# Mutations in a Nanobody Against a Flavobacteriales Truncated Hemoglobin

## Target and starting design

The target is a group 1 truncated hemoglobin from Flavobacteriales; the sequence shown may be one domain of it. Truncated hemoglobins are small heme proteins of the globin family.

Target sequence: MKNPFKVMLVLLAVSISFASCKDDDDDTVVTPTPTPTEKSIYEKLGGTEMVEDPNNAGVMIEKGKLTLRSVVDSTIFVIAGDTLLQPYFTTLLGEVGQGDLSGFTALSMSLTNFFSAATGSKTITYNGRNMTDAHDPAKYSRMAQKADDAAMDAFIADVVTGAGQNGVPPTDPIIGEIGALLETLRPQVVQR

The binder is a nanobody, a single antibody domain that usually contacts its target through three loops, CDR1, CDR2 and CDR3.

Starting design: QVQLVESGGGSVQAGGSLRLSCAASGRTSRIRAMAWFRQAPGKERENVAVIFWNSGDTYYAESVKGRFTISRDNAKNTVYLQMNSLKPEDTAVYYCAAVQPLLSENSGPNGYEYWGQGTQVTVSS

Modelled complex:
């Protein structure tokens, strides 16, 4: 099947709604701009400093987004080898087993936008599906099983591994901040 | 910006072995996965094996599982395809392919940006 992207978006849409009761997309508007002495995770990752996109010569990208893309890309490949998470991505992995990585590319774009917004970007938004509906197997037959705590633990661990592959050791304080962010999503992702 | 060169093809009797190599050169530091594809006469190109750069995880087409092994030499930026117990149906042109970070809109066929020119493998009965 050609829709592993929809399943992966489902698992991640929960994270966007963690602070939201506002219309149109901009939880960061409801979430106050940090005080002058406070940096968002996105700013710590390079923020809005413009650098050349290594995949698209002559095109500029925010350094925070590039950092997150690098971690996301590594994490996707870690997930692909993680037997605890593979059952949630059978369509995507079937495509990879047939030599088709286009689903990985689409997933990378969605996760990068999601983490950019969730970590505090004011310029990048995530406009994916409603997280609650997307993780409800009764509403999406492609969600063949509910995510459990072991799956959430494995996902968080794989993000930490992906960060490590990009030079961010697990002892770096930013890993704790990212982990805490992901933990706020657990009640929405782990459906019973 | 990445060039891929296959070698090691040739003719072999059924049951024999061959080892293909694919050397990557140029801007190779951002390669995330490499793969072997093959195309037999009159057939569609098909994936044979994939290896992921950072995890080392491998994936194989069902028709080659247990007979073929993909591997990588990190120091040489080279991937290999060890082909054992070869069958006449393995006769094909074998292509190496590579992908860099996944956010590129410049992805080629199957999401692979870079392709080699191919090497012929012929397995006789």
């Amino acid at each position: 099947m050609k829709n592993p992207f929809k399943v992966m978006l489902v698992l991640l849409a929960v994270s966007i709604s963690f602070a939201s009761c506002k219309d149109d997309d901009d939880d960061t508007v409801v979430t106050p701009t940090p005080t002058p002495t406070e940096k968002s995770i996105y700013e710590k990752l390079g923020g809005t400093e413009m650098v050349e996109d290594p995949n698209n010569a002559g095109v500029m990208i925010e350094k925070g987004k590039l950092t997150l893309r690098s971690v996301v890309d590594s994490t996707i490949f870690v997930i692909a080898g993680d037997t605890l998470l593979q059952p949630y991505f059978t369509t995507l992995l079937g495509e990879v087993g047939q030599g088709d990585l286009s689903g990985f590319t689409a997933l990378s774009m969605s996760l990068t936008n999601f983490f950019s917004a969730a970590t505090g970007s004011k310029t990048i938004t995530y406009n994916g599906r409603n997280m609650t509906d997307a993780h409800d197997p009764a509403k999406y037959s492609r969600m063949a099983q509910k995510a459990d705590d072991a799956a959430m633990d494995a996902f968080i661990a794989d993000v930490v591994t992906g960060a490590g592959q990009n030079g961010v050791p697990p002892t770096d304080p930013i890993i704790g901040e990212i982990g805490a962010l992901l933990e706020t999503l657990r009640p929405q992702v782990v459906q019973r | 910006q990445v060039q891929l060169v296959e070698s090691g093809g040739g003719s072999v009797q059924a049951g024999g072995s061959l080892r293909l190599s694919c050397a990557a050169s140029g801007r190779t530091s951002r390669i995330r996965a490499m793969a072997w594809f093959r195309q037999a006469p009159g057939k569609e190109r098909e994936n044979v094996a994939v290896i992921f750069w950072n995890s080392g995880d491998t994936y194989y087409a069902e028709s080659v599982k247990g007979r073929f092994t993909i591997s990588r030499d990190n120091a040489k930026n080279t991937v290999y395809l060890q082909m054992n117990s070869l069958k006449p149906e393995d006769t094909a042109v074998y292509y190496c392919a590579a992908v860099q970070p996944l956010l590129s809109e410049n992805s080629g066929p199957n999401g692979y940006e870079y392709w080699g020119q191919g090497t012929q493998v012929t397995v006789s009965s």

Numbering runs sequentially along each chain, not by an antibody scheme. Structures and binding changes alike come from a computational model that judges predicted interfaces; nothing here is measured. The starting design has no settled placement on the target, so its contacts cannot be listed reliably. Each variant below is compared with the working design, the best so far.

## Ile30, Trp52 and Arg59

This variant combines arginine 30 to isoleucine in CDR1 with phenylalanine 52 to tryptophan and tyrosine 59 to arginine in CDR2. The old residues have no dependable contacts to report.

The model flags the triple variant for a possible affinity loss, and the working design stays as it is. The new residues have no reliable placement either, so the contacts cannot explain the result or divide the blame.

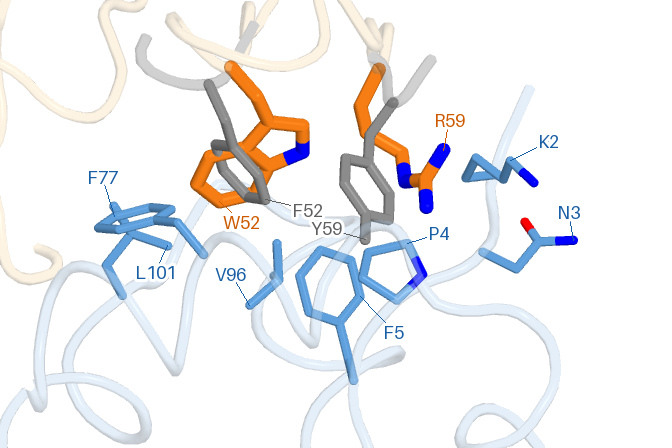
Close-up of phenylalanine 52 to tryptophan and tyrosine 59 to arginine, with the old side chains gray, the new ones orange and target residues, including Phe5, Phe77, Val96 and Leu101, blue. In every panel, a dashed line is a polar contact in that particular model; the discussion ignores those that don't recur across predictions.

## Ala50, Ser103 and Ala111

The mutations are valine 50 to alanine in CDR2, and leucine 103 to serine and glycine 111 to alanine in CDR3. Again, no trustworthy contacts exist for the old residues.

Against the working design, this variant likely loses on predicted binding, and none of its mutations is kept. The pose remains uncertain. Two of the changes trim greasy side chains, which may weaken packing, but their effects cannot be separated.

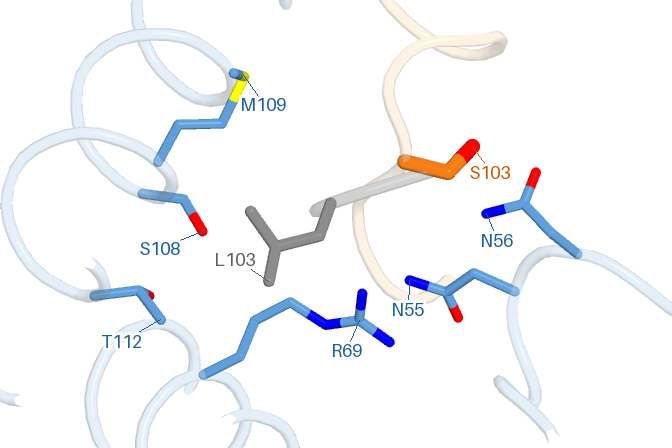
Close-up of leucine 103 to serine, with target residues Asn55, Asn56, Arg69, Ser108, Met109 and Thr112.

## Pro104, Leu107 and Asn111

Three CDR3 positions change: serine 104 to proline, serine 107 to leucine, and glycine 111 to asparagine. What the old residues touch is still unknown.

The modelled interaction between the target and this variant suffers, so the working design is unchanged. No firm contacts appear. Proline stiffens a backbone and glycine loosens one, so altered loop shape is a possible cause, though an unproven one.

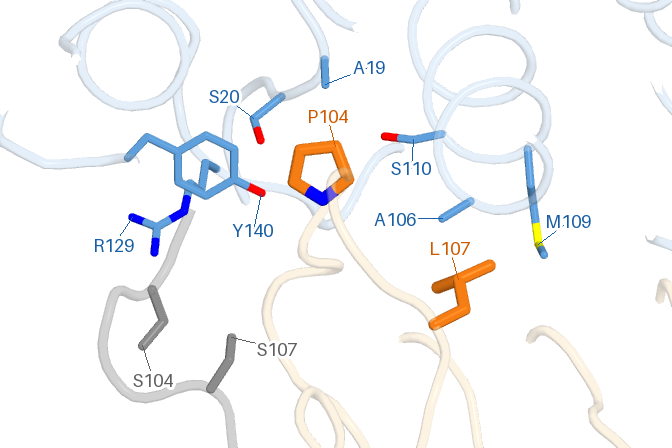
Close-up of serine 104 to proline and serine 107 to leucine, the old binder laid onto the new pose, with target residues including Met109, Arg129 and Tyr140.

## Glu32, Ala103 and Met112

Here arginine 32 to glutamate reverses a charge in CDR1, while leucine 103 to alanine and tyrosine 112 to methionine alter CDR3. The old contacts remain unresolved.

The prediction is a possible affinity loss, and the mutations are dropped. With no reliable pose before or after, the contacts do not show which change matters.

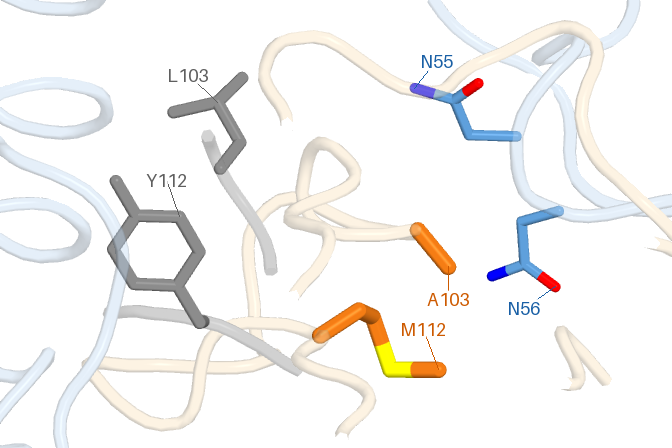
Close-up of leucine 103 to alanine and tyrosine 112 to methionine, the old binder laid onto the new pose, with target residues Asn55 and Asn56.

## Arg103, His110 and Arg112

This CDR3 variant carries leucine 103 to arginine, asparagine 110 to histidine, and tyrosine 112 to arginine. None of the three old residues has an established partner.

Against the working design, the variant likely loses on computed binding and is set aside. The new residues gain no dependable contacts. Two added positive charges replace a greasy and an aromatic side chain, a plausible but unisolated cost.

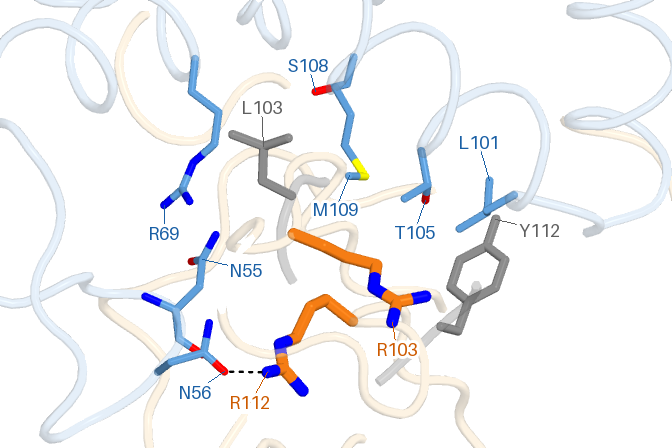
Close-up of leucine 103 to arginine and tyrosine 112 to arginine, with target residues including Asn55, Arg69, Leu101, Ser108 and Met109.

## Tyr52, Lys100 and Phe102

Phenylalanine 52 to tyrosine adds a hydroxyl in CDR2; glutamine 100 to lysine and leucine 102 to phenylalanine add charge and bulk in CDR3. The old residues' contacts are still undefined.

The predicted interaction suffers, and the working design stands. The pose is no clearer than before, so the loss cannot be traced to one mutation.

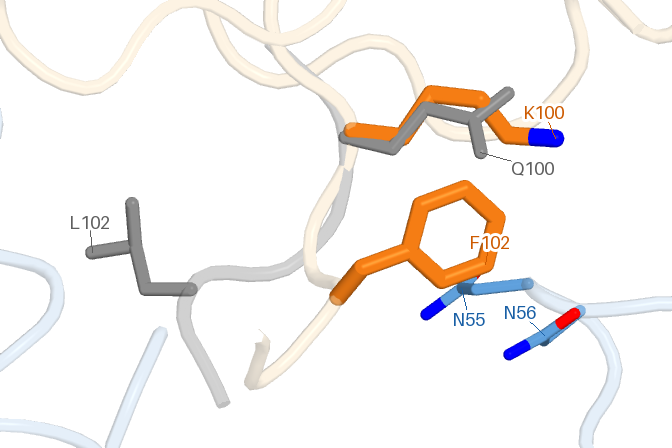
Close-up of leucine 102 to phenylalanine and glutamine 100 to lysine, the old binder laid onto the new pose, with target residues Asn55 and Asn56.

## Arg102

A single mutation, leucine 102 to arginine, puts a long charged side chain in CDR3. Leucine's own contacts cannot yet be stated.

The model flags a possible affinity loss, and leucine is retained. Arginine finds no reliable placement. Its charge may suit this position less well than leucine's greasy side chain.

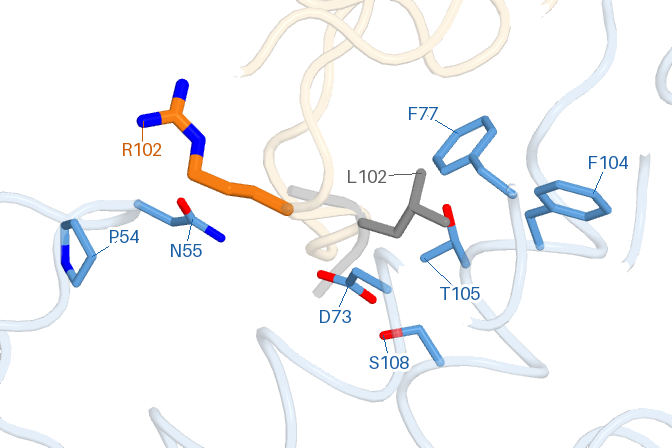
Close-up of leucine 102 to arginine, with target residues including Asn55, Asp73, Phe77, Phe104 and Ser108.

## Arg101

Next door in CDR3, proline 101 to arginine is also tested alone. The old proline has no dependable contacts.

Against the working design, this variant likely wins on predicted binding by a large margin, and Arg101 is carried forward. The model now gives a confident pose. Arg101's side chain hydrogen-bonds to the backbone of the target's Pro54 and lies against the target's Asn55. A likely reason is that arginine can hydrogen-bond through its side chain, whereas proline cannot.

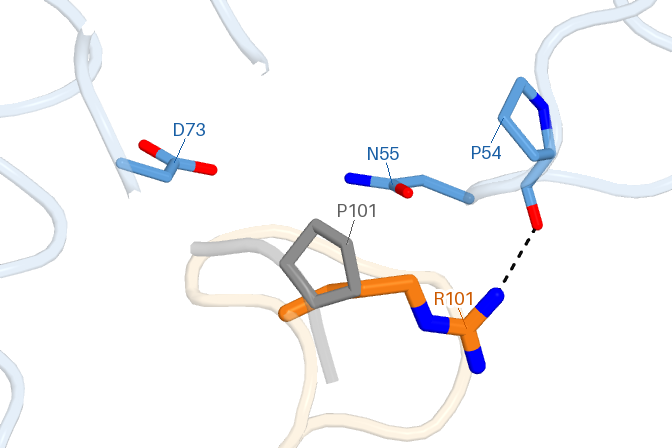
Close-up of proline 101 to arginine, with target residues Pro54, Asn55 and Asp73.

## Asp33, Ile50 and Asp104

The mutations are alanine 33 to aspartate in CDR1, valine 50 to isoleucine in CDR2, and serine 104 to aspartate in CDR3. In the working design, Ala33 lightly meets the target's Phe77, Val50 grazes Val96 and Gly99, and Ser104 sits against Asn55.

The modelled interaction suffers badly, and the working design keeps its original residues here. The confident pose disappears. An acid near greasy Phe77 may be unfavorable, but the three effects are not isolated.

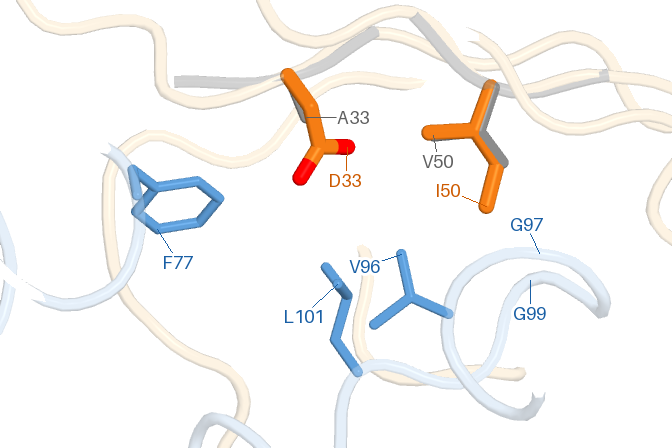
Close-up of valine 50 to isoleucine and alanine 33 to aspartate, the variant laid onto the earlier design's pose, with target residues Phe77, Val96, Gly97, Gly99 and Leu101.

## Asp99, His102 and Tyr104

All three mutations lie in CDR3: valine 99 to aspartate, leucine 102 to histidine, and serine 104 to tyrosine. Val99 rests on the target's Leu101. Leu102 nestles among Asp73, Ile76, Phe77, Phe104 and Ser108, and its backbone hydrogen-bonds to Thr105. Ser104 lies beside Asn55.

The prediction is a possible affinity loss, and a large one; nothing is carried forward. No confident contacts remain. Polar replacements for two greasy residues probably suit this surface poorly, though tyrosine 104 may contribute.

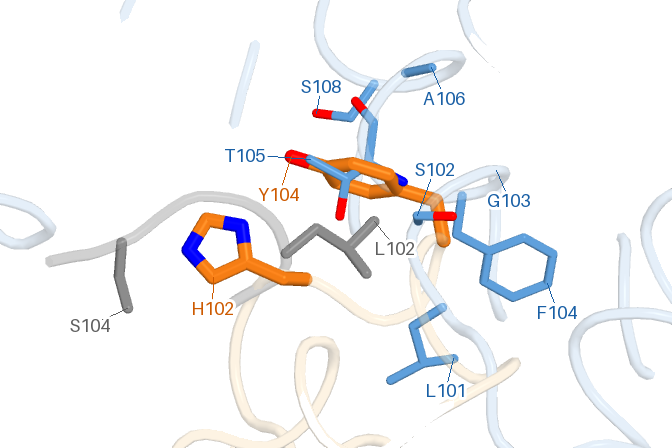
Close-up of serine 104 to tyrosine and leucine 102 to histidine, the variant laid onto the earlier design's pose, with target residues including Leu101, Phe104, Thr105 and Ser108.

## Pro52

Phenylalanine 52 to proline is a lone CDR2 mutation. Phe52 packs against the target's Ala80, Val96 and Phe104.

Against the working design, this variant likely loses heavily on predicted binding, so Phe52 stays. Pro52 only grazes the target's Phe77. Elsewhere, the binder's Asp57 loses its hydrogen bond to Gln86, Arg101 loses its bond to Pro54, and Glu105 loses a backbone bond to Asn56. Leu102 gains contact with Thr105, but Arg101 now lies near the target's like-charged Arg69. Proline's smaller side chain probably cannot replace phenylalanine's greasy contacts.

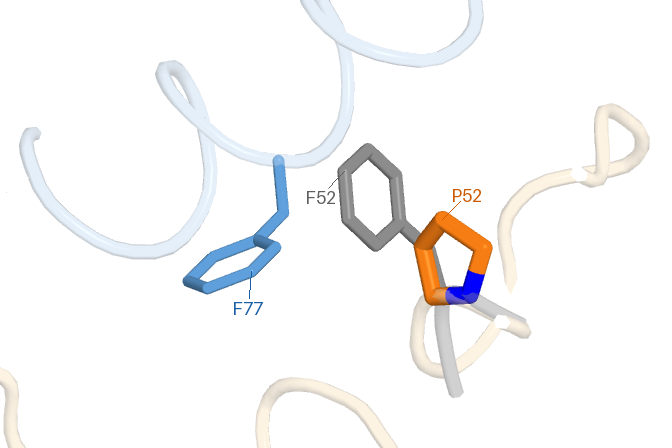
Close-up of phenylalanine 52 to proline, the old binder laid onto the new pose, with target residue Phe77.

## Lys30

Arginine 30 to lysine swaps one positive charge for another in CDR1. Arg30's side chain hydrogen-bonds to the target's Asn166 and to the backbone of Gln165.

The predicted interaction is essentially unaffected, and arginine remains in the working design. Lys30 keeps the bond to Asn166 but not the one to Gln165, while the binder's Arg32 gains contact with the target's Asp73. The retained charge and Asn166 bond may explain the near tie.

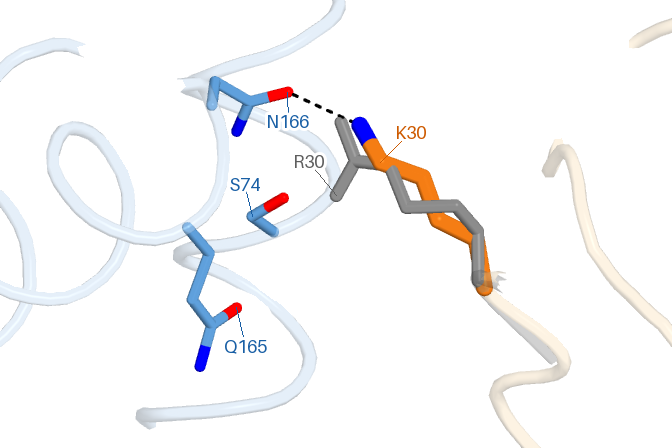
Close-up of arginine 30 to lysine, with target residues Ser74, Gln165 and Asn166.

## Asn32, Leu52 and Phe112

This variant combines arginine 32 to asparagine in CDR1, phenylalanine 52 to leucine in CDR2, and tyrosine 112 to phenylalanine in CDR3. Arg32 hydrogen-bonds to the target's Ser74 and touches Phe77. Phe52 meets Ala80, Val96 and Phe104; Tyr112 lies on Gly99 and Leu101.

The model flags a possible affinity gain, and all three mutations join Arg101 in the working design. Asn32 keeps Phe77, Leu52 keeps Ala80, and Phe112 keeps both of its neighbors. Leu102 gains a backbone bond to Asp73, and Leu103 gains contact with Ser108. Yet Arg101's bond to Pro54, Glu105's backbone bond to Asn56 and Asn110's bond to Gly99 are lost. The contacts do not plainly explain the gain, and credit stays shared.

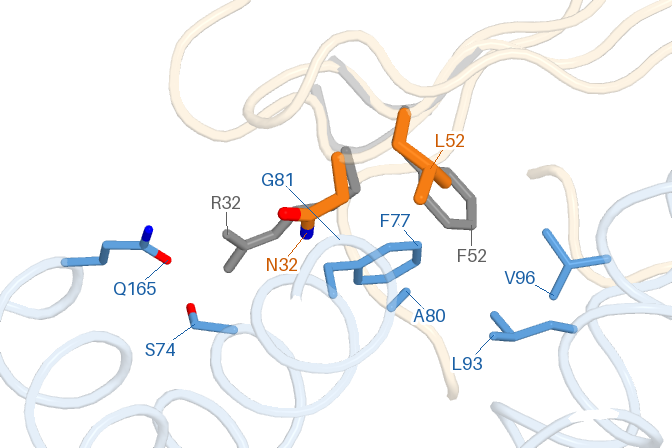
Close-up of phenylalanine 52 to leucine and arginine 32 to asparagine, with target residues including Ser74, Phe77, Ala80, Val96 and Gln165.

## Ala50

Valine 50 to alanine returns, now alone. Val50 lightly touches the target's Val96 and Gly99.

Against the working design, this variant likely loses on predicted binding, and valine is kept. Ala50 has no steady target contact, although the binder's Tyr59 gains one with Val96. Alanine's smaller side chain probably leaves less greasy surface for the target.

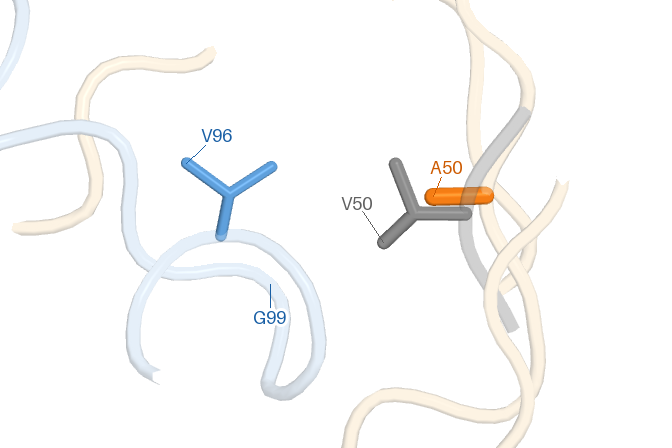
Close-up of valine 50 to alanine, with target residues Val96 and Gly99.

## Val103

Leucine 103 to valine shortens a greasy CDR3 side chain. Leu103 touches the target's Thr105, Ser108 and Met109, and its backbone hydrogen-bonds to Asn55.

The predicted interaction is about the same, and leucine remains. Val103 keeps the backbone bond and Met109, adds Arg69, and loses Thr105 and Ser108. Glu105 gains a backbone bond to Asn56 and contact with Ala57, while Asn110's side chain bonds to Gly99's backbone. Valine's similar greasy character may explain the tie.

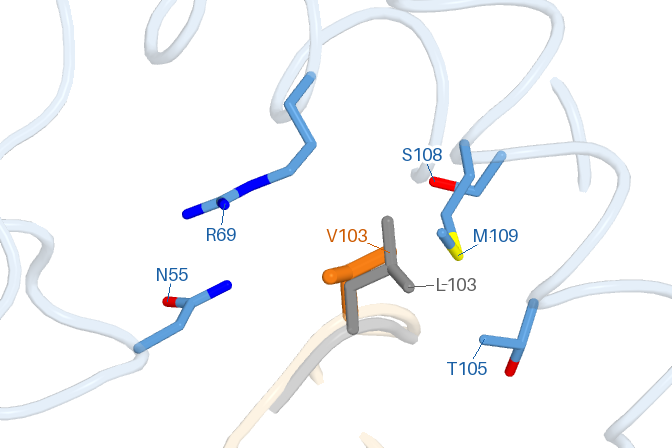
Close-up of leucine 103 to valine, with target residues Asn55, Arg69, Thr105, Ser108 and Met109.

## The overall best design

The best design carries asparagine 32, leucine 52, arginine 101 and phenylalanine 112. It is predicted to bind far better than the start, in a confident pose.

Final design: QVQLVESGGGSVQAGGSLRLSCAASGRTSRINAMAWFRQAPGKERENVAVILWNSGDTYYAESVKGRFTISRDNAKNTVYLQMNSLKPEDTAVYYCAAVQRLLSENSGPNGFEYWGQGTQVTVSS

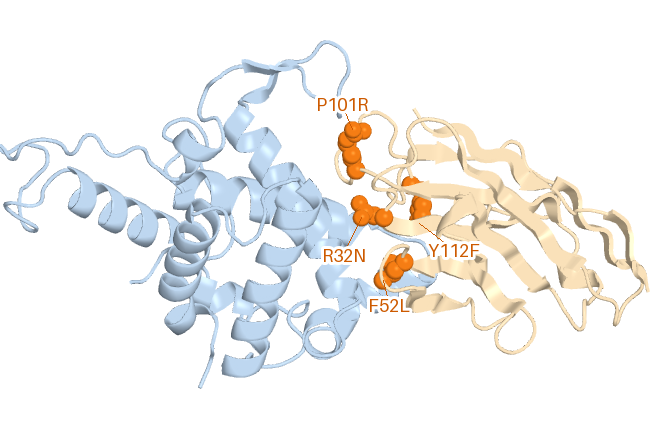
The whole final complex, with the target pale blue, the binder pale orange and the side chains that differ from the start shown as orange spheres.

## What this target wants from a binder

The predictions favor a CDR3-led interface. Arginine at 101 has the clearest support: introduced alone, it brings a large predicted gain, and in the final pose it hydrogen-bonds to the target's Asn55. Beside it, leucine 102 fills a mostly greasy site around Ile76, Phe77 and Phe104. Arginine there is predicted to be worse on its own; phenylalanine and histidine appear only in losing combinations.

Position 103 favors a medium-sized greasy side chain, with leucine and valine nearly equal. Serine, alanine and arginine fare worse, but always alongside other mutations. Valine 99 and phenylalanine 112 both meet the target's Leu101, so greasy or aromatic character looks suitable; the evidence against aspartate at 99, and methionine or arginine at 112, is likewise shared.

In CDR2, valine 50 is preferable to alanine. Position 52 accepts leucine in the best combination, while proline alone is strongly disfavored. In CDR1, a positive charge at 30 can reach Asn166, and asparagine at 32 is compatible with the best design.

The main cautions are to avoid charge at 102, proline at 52 and trimming valine 50. Acids at 33, 99 and 104 are also suspect, though no variant tests them individually.